Engineer: The target is a thioredoxin domain-containing protein from the Burkholderia cepacia complex, and the binder is an antibody Fv.

Target sequence: MLKVESPAQLSGQVLTASKALLFLTKPGCPESPVVKDRLERIAGRNSSLVIAMADMSRVPGLATVLKVSQSPTVVLFRRGQRISELTGRMTGMQIQALVDSVHW

Starting design: VH: EVQLVESGGDLVKPGGSLKLSCAASRFTFILSLMSWVRQTPDKRLEWVATILYNGSKKYYPDSVKGRFTISRDNAKNTLYLQMSSLRSEDTAMYYCARNGFDGIDYWGQGTSVTVSS VL: DVVMTQTPLSLPVSLGDQASISCRSSQSLVYSNGNSFLHWYLQKPGQSPKVLMYKASNRASGVSDRFSGSGSGTDFTLKISRVEAEDLGVYFCSQTLDGQLTFGAGTKLELK

The predicted pose of the binder on its target:
């Protein structure tokens, strides 16, 4: 899983992918370890899917640009375009359904 | 407030070339897809080009493919459109556009290109 | 290519009227996730276009609640509940499915 610590990493390593999931979290979010594990399992089954994680408190302006205020949030990108997202408590089945909602 | 300022529009002859620039400020440029959209004299809007965040992929409609090249300099927060083999139907107001995560959300003031003998 | 058809092309109104503008696409603008990749723009006289609505029904920041968008798939509608002078101009619909952009021909909202 890529760890995004700057806008340059986000743009160069995540948003250039044909398909990507971006996991957005805040410090102290109790769901973060669970969501991280679920994302890694999904990526293991989907070799062309880029997965990345960003702490919104460490990347200035990221929450504003992405219009995301809640943690955890997982955003699906296709060819740099935001397609859909999940917020709050989420299961591995819900994340997989998000990925499957788009014909690649 | 997002600011997009186009420049470089001019009167050129058919077959000529022209390079447009767009200075971007007051937003995180490298997190934006950038596009050029033109408005022809009949007021119709036509998409011209889109460029991904790092410039690795570029998209064009058939009407300009092979003649126009979009590029960006992320260090200078600047978007470019290199136009060549210009035709009279390329006459338009050319807008720089920020293609946000939910479609185009900001347009510049435009720069005028006239292709005439 | 996705063709966008707007009706009417000209819409004369009196201030205070309701107004309704239609946009139809030649193919569905909805992914299986339910989002519609259709957007509305207003170009006031002498100005560049500005975003009015995104993803069919979401108002852009600062847009009056007199504007509402509806529709899904291929048929979309923009409504203005009470037309004010500042609403006059040309309305464009646009699609962004699969990274391509096409625009409707525009609807000119003008005083009778």
């Amino acid at each position: 899983m890529l760890k995004v610590e700057s806008p340059a990493q986000l743009s160069g390593q995540v948003l250039t992918a044909s398909k990507a999931l971006l996991f957005l979290t805040k410090p102290g979010c109790p769901e973060s370890p669970v969501v991280k594990d679920r994302l890694e399992r999904i990526a293991g089954r989907n070799s062309s899917l880029v997965i990345a994680m960003a702490d919104m408190s460490r990347v200035p302006g990221l929450a504003t640009v992405l219009k995301v205020s809640q943690s955890p949030t997982v955003v699906l990108f296709r060819r740099g375009q935001r397609i859909s997202e999940l917020t709050g408590r989420m299961t591995g089945m819900q994340i997989q359904a998000l990925v499957d909602s788009v014909h690649w | 407030e997002v600011q997009l300022v186009e420049s470089g529009g001019d009167l050129v002859k058919p077959g000529g070339s022209l390079k447009l620039s767009c200075a971007a400020s007051r937003f995180t440029f490298i997190l934006s897809l950038m596009s050029w959209v033109r408005q022809t004299p009949d007021k119709r809007l036509e998409w011209v080009a889109t460029i991904l965040y790092n410039g690795s992929k570029k998209y064009y409609p058939d009407s300009v493919k092979g003649r126009f090249t979009i590029s960006r300099d992320n260090a200078k927060n600047t978007l470019y459109l290199q136009m060549s083999s210009l035709r009279s139907e390329d006459t338009a107001m050319y807008y720089c556009a920020r293609n946000g995560f939910d479609g185009i959300d900001y347009w510049g003031q435009g720069t005028s290109v006239t292709v005439s003998s | 290519d996705v063709v966008m058809t707007q009706t009417p092309l000209s819409l004369p109104v009196s201030l205070g009227d309701q107004a309704s503008i239609s946009c139809r696409s030649s193919q569905s603008l909805v992914y299986s996730n339910g989002n519609s990749f259709l957007h509305w723009y207003l170009q006031k006289p002498g100005q560049s276009p500005k975003v009015l609505m995104y993803k069919a029904s979401n108002r852009a920041s600062g847009v009056s609640d007199r504007f509402s968008g509806s529709g899904s798939g291929t048929d979309f509608t923009l409504k203005i509940s009470r037309v004010e002078a500042e609403d006059l101009g040309v309305y464009f619909c646009s699609q962004t499915l699969d990274g391509q952009l096409t625009f409707g021909a525009g609807t000119k909202l003008e005083l009778k």

How does the antibody sit?

Analyst: All the structures and binding effects here come from computational prediction, with no laboratory measurement behind them. Numbering runs sequentially along each chain, and residues not marked heavy or light are the target's.

Heavy T28, heavy I30 and heavy L31 of CDR-H1 rest on the target helix around P7. In CDR-H2, heavy Y53 lies against S11, L15 and G80, and heavy N54 meets T16. In CDR-H3, heavy F101 nestles among L15, V65, L66, F77 and R82, while heavy D102 forms a salt bridge with R82. CDR-L1 covers Q81, I83 and S101, and light Y31 and light D98 both engage R78.

Engineer: Does heavy N54T compromise binding relative to the starting design?

Analyst: No, it is predicted to roughly match it. Threonine, another small polar residue, leans on T16 as asparagine does. The backbone of light T96 gains a hydrogen bond to Q81, without evident benefit. The starting sequence remains our working design.

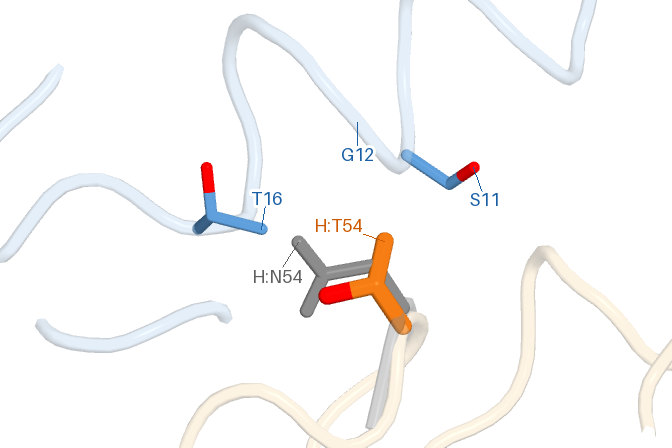
Heavy N54T near target S11, G12 and T16, with the old side chain gray, the new one orange and target residues blue. The close-ups each come from a single predicted structure, whose polar contacts are dashed; the text follows the consensus of the predictions, so the two can differ.

Engineer: Does heavy I30N/light Y31R strengthen binding?

Analyst: No, predicted binding gets far weaker, and we drop the pair. In the working design, heavy I30 touches P7 and A8, while light Y31 hydrogen-bonds to R78 and lies against I83. The mutant cannot be placed reliably. Losing a hydrophobic contact or putting arginine beside R78 could each hurt, but their effects can't be separated.

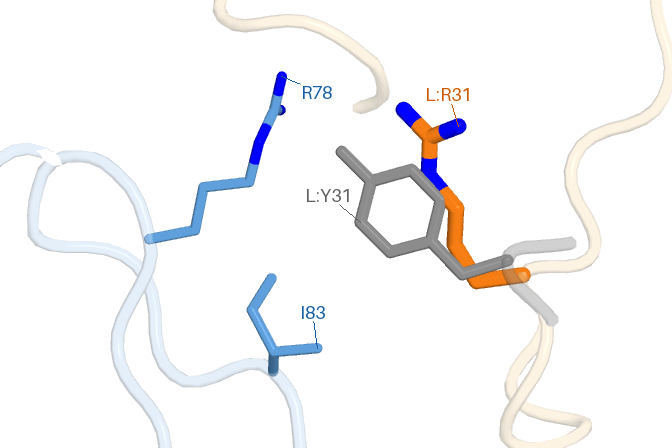
Light Y31R laid onto the earlier design's pose, with target R78 and I83.

Engineer: Does heavy T28M/L33K undermine what the working design does well?

Analyst: No, the prediction is that it builds on it, and both mutations are carried forward. At heavy 28, threonine reaches only P7, whereas the longer, nonpolar methionine also reaches G61 and V65. At heavy 33, a leucine that grazes G80 becomes a lysine that hydrogen-bonds to its backbone. Light T96 gains hydrogen bonding to Q81, though light K55 now sits near the similarly charged R82. Either mutation could account for the gain.

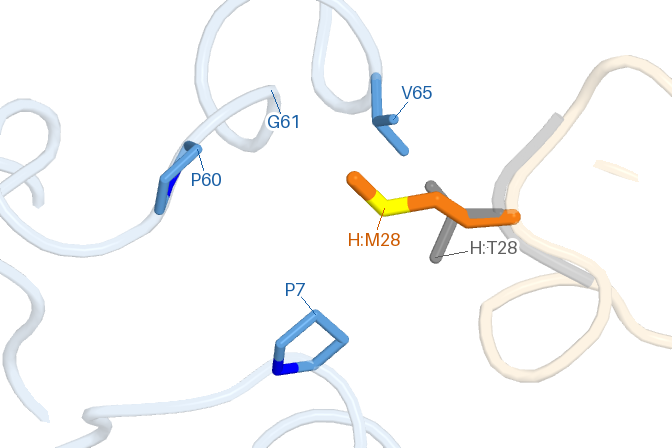
Heavy T28M with target P7, P60, G61 and V65.

Engineer: In the model, does heavy Y53R tighten or loosen the complex?

Analyst: It loosens the modelled complex greatly, so tyrosine stays. Its ring lies against S11, L15 and G80 and its hydroxyl bonds to the G80 backbone, while the arginine mutant has no dependable binding position. A long, charged side chain may be hard to house between L15 and R79.

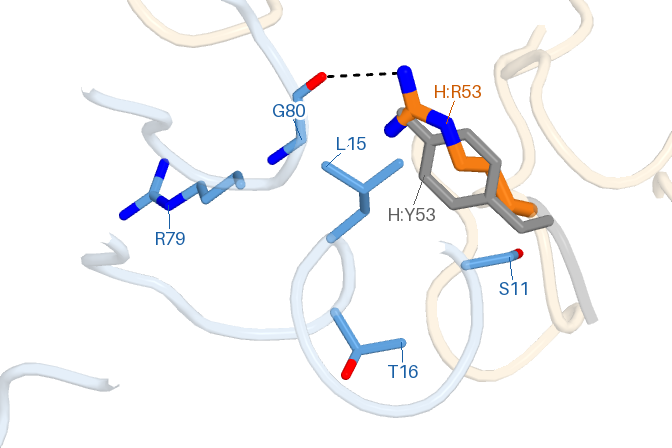
Heavy Y53R with target S11, L15, T16, R79 and G80.

Engineer: Does heavy M28Y/D102N improve complementarity at the interface?

Analyst: No, predicted binding worsens, and neither is kept. Tyrosine at heavy 28 gives up V65 for P60, bonding to its backbone. Neutral asparagine at heavy 102 loses the salt bridge to R82, and the backbone hydrogen bond between heavy F101 and R82 goes too. The weakened hold on R82 is a plausible cause, but the tyrosine may share the blame.

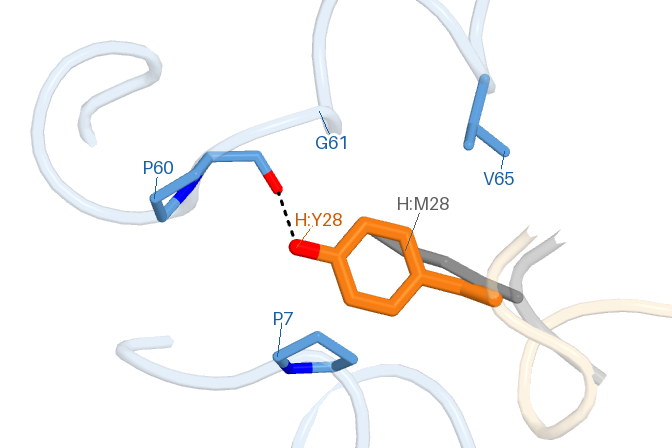
Heavy M28Y with target P7, P60, G61 and V65.

Engineer: How does light G99I compare with the working design?

Analyst: It probably outperforms it, by the prediction, and joins the working design. Neither glycine nor isoleucine at this CDR-L3 position makes lasting contact with the target, but neighbouring light D98 gains a salt bridge to R79. Isoleucine allows less backbone freedom, so it may steady the loop with that aspartate facing the target's arginines.

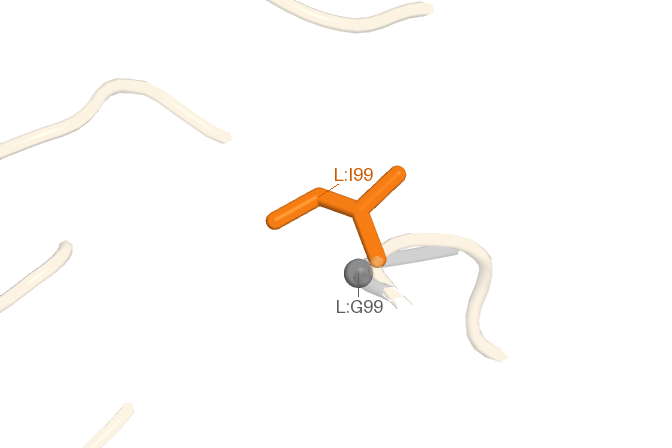
Light G99I, with no target residue close enough to be drawn.

Engineer: Does heavy Y53F/D102G compromise binding?

Analyst: Yes, severely in the prediction, so we discard both. Phenylalanine keeps the ring contacts but has no hydroxyl to offer the G80 backbone, and glycine abandons the salt bridge to R82. Heavy I30 also loses its backbone hydrogen bond to S11, and heavy K33 its bond to G80. Several polar links vanish together, so neither mutation can be singled out.

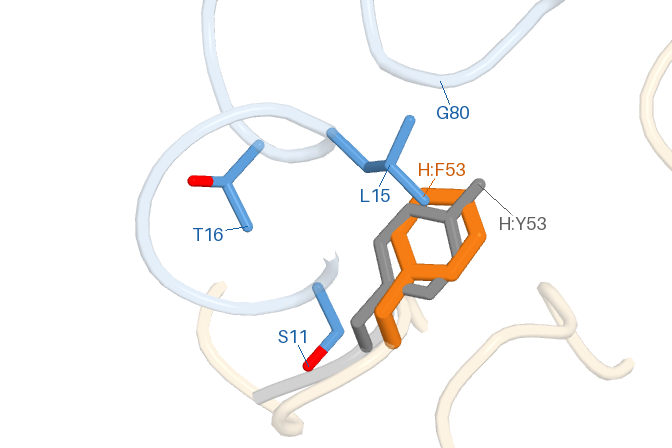
Heavy Y53F with target S11, L15, T16 and G80.

Engineer: Does heavy Y53W strengthen binding?

Analyst: No, computed binding gets much weaker, and we leave it out. Tryptophan adds contact with T16 but lacks tyrosine's hydrogen bond to G80. Again heavy I30 loses its bond to S11 and heavy K33 its bond to G80, which suggests that the larger ring crowds its neighbours out of position.

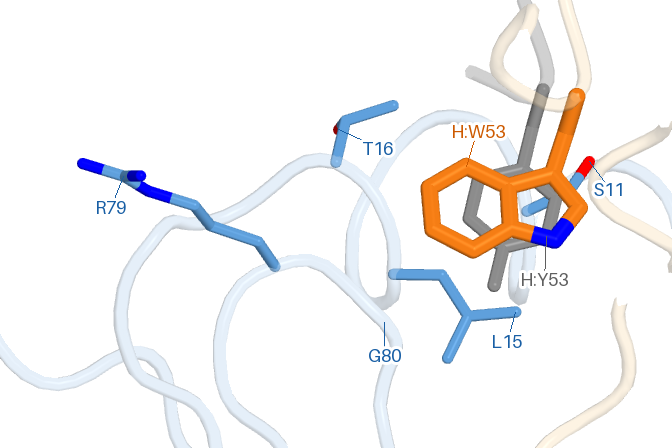
Heavy Y53W with target S11, L15, T16, R79 and G80.

Engineer: Does the reversion heavy K33L undermine the working design?

Analyst: Yes, it is predicted to undermine it badly, so lysine stays. Leucine cannot donate a side-chain hydrogen bond to G80 and makes no stable contact. The backbone bonds from heavy I30 to S11 and heavy F101 to R82 also disappear. This isolates the lysine's value, and suggests it helps seat the surrounding loops.

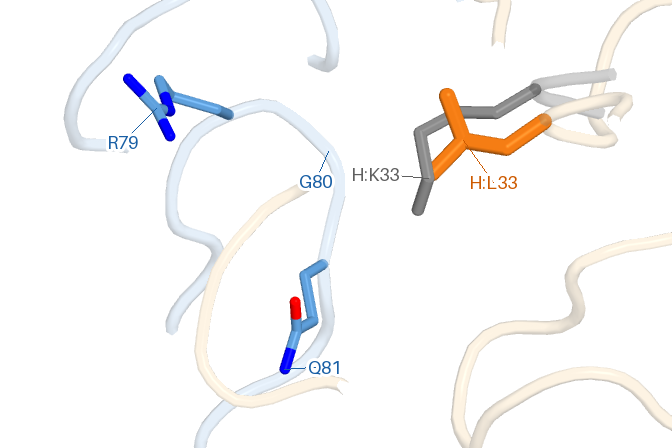
Heavy K33L with target R79, G80 and Q81.

Engineer: Does heavy Y53S tighten or loosen the modelled complex?

Analyst: It tightens the predicted complex and is carried forward. Serine gives up the ring contacts and the G80 bond, and hydrogen-bonds to the backbone and side chain of S11. Heavy L31 now reaches L15, and heavy N54 meets G12 and T16. Removing bulk seems to let these loops settle closer to the helix. That apparently outweighs the contacts lost between heavy M28 and P7, light Y31 and R78, and light N33 and I83.

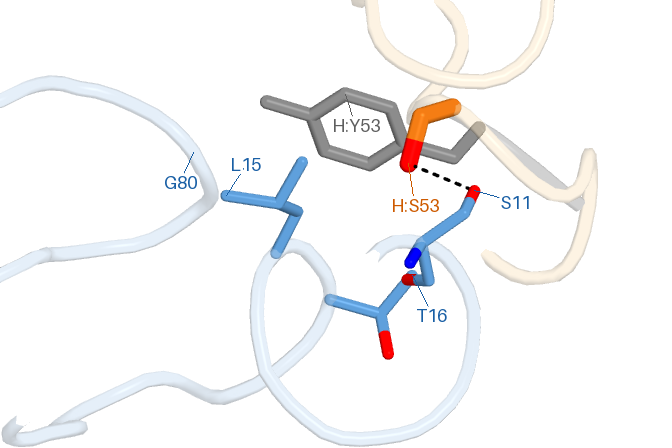
Heavy Y53S with target S11, L15, T16 and G80.

Engineer: Does heavy G103V improve complementarity?

Analyst: No, predicted binding is essentially unchanged, and glycine stays. It only brushes Q81 from CDR-H3, and valine finds no steady partner. Heavy K33 shifts its hydrogen bond from the G80 backbone to that of R79, and heavy D102 leans on R82, with no net gain.

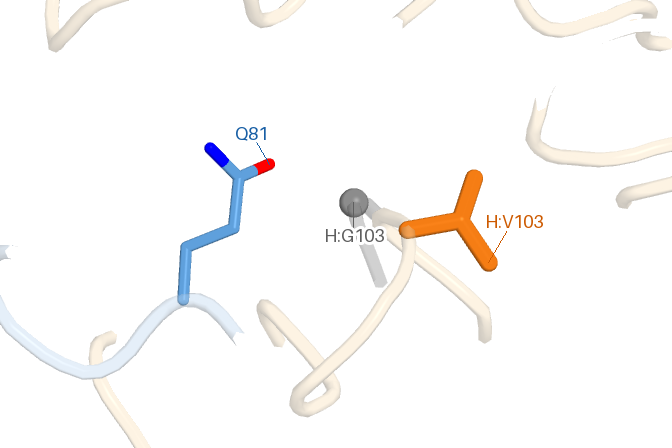
Heavy G103V with target Q81.

Engineer: How does light Y31L fare against the working design?

Analyst: It probably matches it in the model, and isn't adopted. Tyrosine now rests on I83 and V102, while leucine only skims those residues and S101. The ring's packing seems to contribute little in this arrangement.

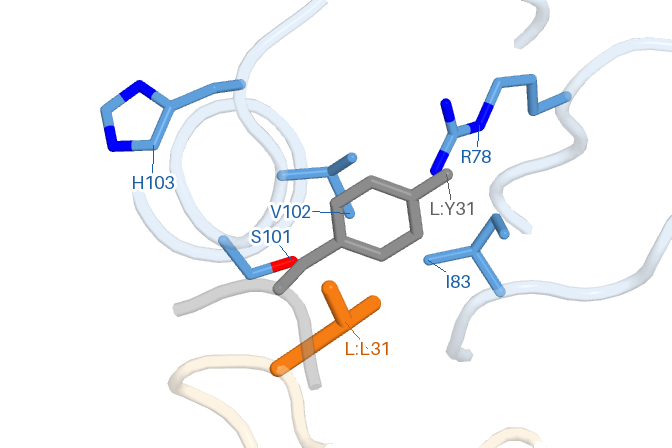
Light Y31L with target R78, I83, S101, V102 and H103.

Engineer: Does heavy S53P compromise binding?

Analyst: No, the prediction is about level, and we keep serine. Proline loses the hydrogen bonding to S11 and only lightly touches S11 and L15. Small size may therefore matter more here than the hydroxyl. Heavy K33 also loses its G80 bond without penalty, so that bond alone cannot explain the lysine's value.

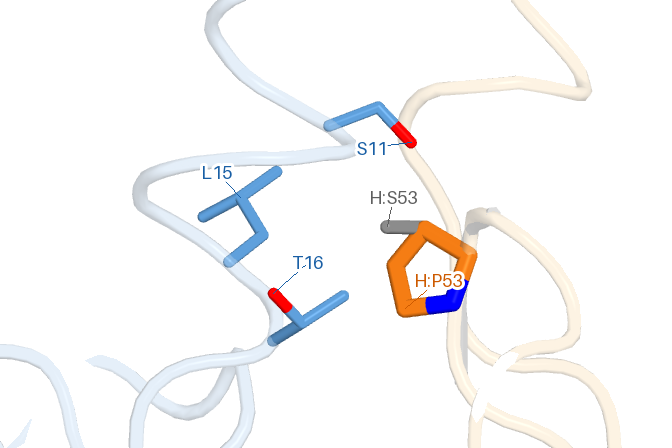
Heavy S53P with target S11, L15 and T16.

Engineer: Does light Y31D strengthen binding?

Analyst: No, expected binding stays about the same, so tyrosine remains. Aspartate trades I83 and V102 for contact with W104, and light N35 gains a hydrogen bond to S84. With both leucine and aspartate tolerated, this position looks fairly permissive.

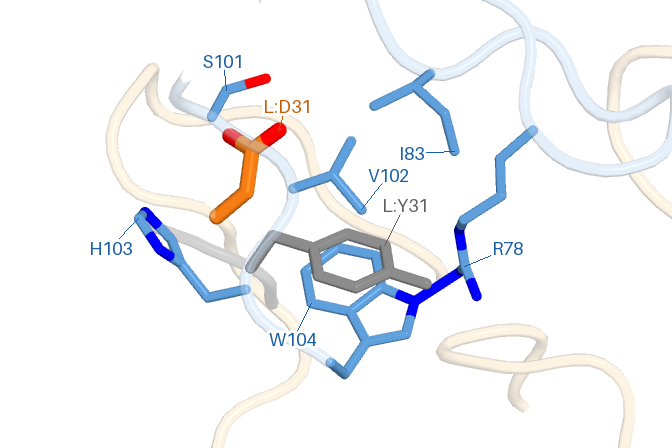
Light Y31D with target R78, I83, S101, V102, H103 and W104.

Engineer: Does heavy G103H/light K55W undermine the working design?

Analyst: Yes, it weakens predicted binding, and both are dropped. Histidine loses glycine's faint touch on Q81. Tryptophan in CDR-L2 removes the positive charge beside R82, but also the lysine's hydrogen bond to that residue's backbone, and hardly touches it. Heavy F101 loses its packing on R82 and heavy K33 its G80 bond, although light Y31 regains R78. Either bulky newcomer could be disturbing the fit.

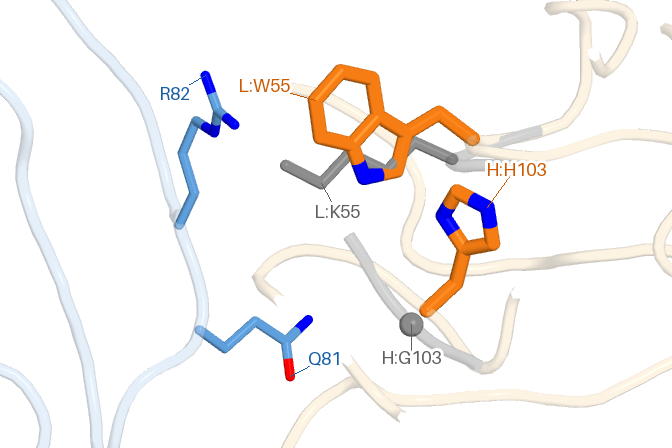
Light K55W and heavy G103H with target Q81 and R82.

Engineer: Does heavy S56T tighten or loosen the complex?

Analyst: Neither; the modelled complex is about as tight as before, and serine stays. Both residues merely brush T16 from the edge of CDR-H2, so the extra methyl group seems to have little to work with.

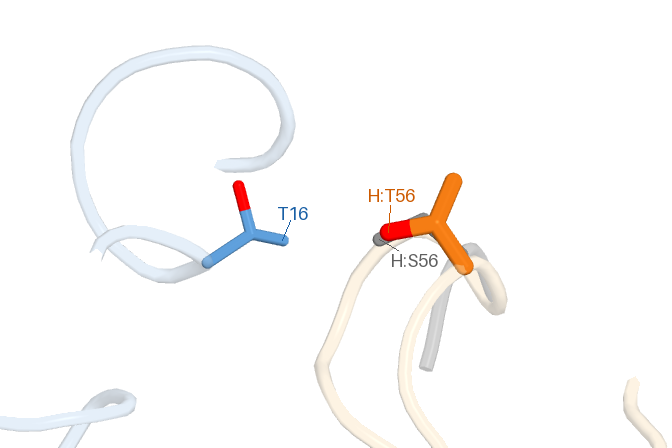
Heavy S56T with target T16.

Engineer: Does heavy S53Y/light Y31L improve complementarity?

Analyst: No, predicted binding worsens sharply, and the working design stands. Tyrosine replaces serine's bonds to S11 with ring contacts and a bond to G80, and heavy M28 regains P7. However, heavy L31 loses L15, and heavy N54 loses G12 and T16. Leucine at light 31 keeps I83 but not V102. Since that mutation is neutral alone, the returning bulk at heavy 53 is the likelier cause.

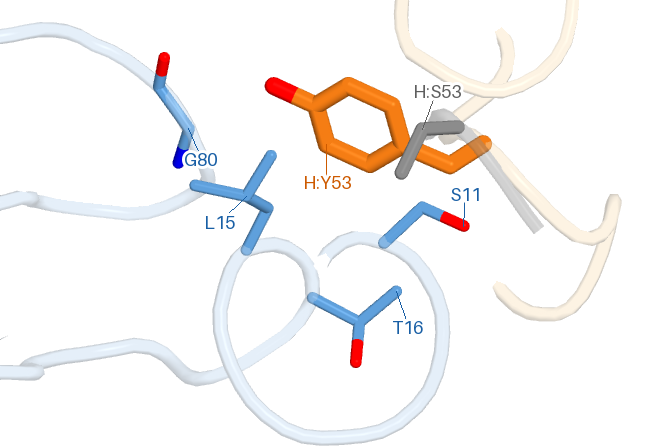
Heavy S53Y with target S11, L15, T16 and G80.

Engineer: How does light S32Q measure up?

Analyst: It probably binds about as well, according to the model, and isn't taken up. Glutamine swaps serine's side-chain hydrogen bond to the S101 backbone for packing on S101. The bond between the backbones survives, which may be why the swap matters so little.

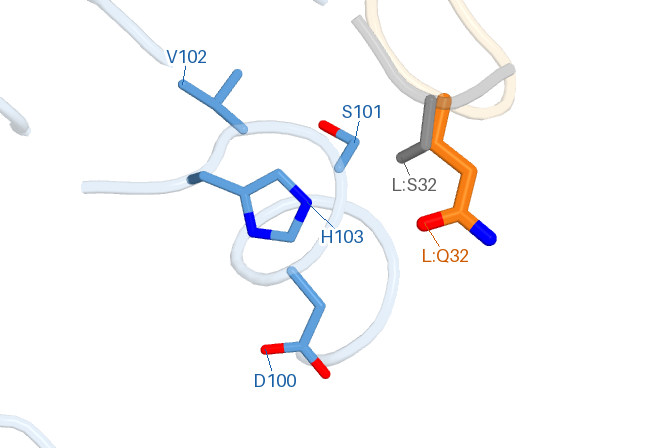
Light S32Q with target D100, S101, V102 and H103.

Engineer: Which design comes out best overall?

Analyst: The one carrying heavy T28M/L33K/Y53S and light G99I. It is predicted to bind far better than the start, with a confidently modelled interface.

Final design: VH: EVQLVESGGDLVKPGGSLKLSCAASRFMFILSKMSWVRQTPDKRLEWVATILSNGSKKYYPDSVKGRFTISRDNAKNTLYLQMSSLRSEDTAMYYCARNGFDGIDYWGQGTSVTVSS VL: DVVMTQTPLSLPVSLGDQASISCRSSQSLVYSNGNSFLHWYLQKPGQSPKVLMYKASNRASGVSDRFSGSGSGTDFTLKISRVEAEDLGVYFCSQTLDIQLTFGAGTKLELK

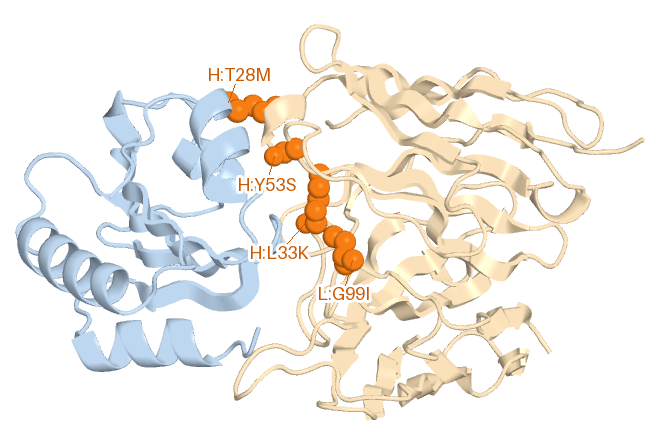
The whole final complex, with the target pale blue, the binder pale orange and side chains that differ from the start as orange spheres.

Engineer: What does this target want from a binder?

Analyst: The predictions favor nonpolar side chains on the patch around P7, L15, V65, L66 and F77. Heavy F101 and heavy L31 supply them, flanked by heavy M28 and heavy I30, though none is tested alone. Beside S11, heavy 53 does best with something small, serine or proline. Heavy 33 favors lysine over leucine, facing the R79 and G80 backbone.

The target's arginines pair with acids, light D98 with R78 and R79 and heavy D102 with R82, and isoleucine at light 99 appears to help indirectly. Light 31, light 32, heavy 54 and heavy 56 accept some changes without gain.

The predictions argue against bulk at heavy 53 and against giving up heavy K33. They also caution against removing the charge of heavy D102 or the backbone bond from light K55 to R82, though those losses occur only in double mutants.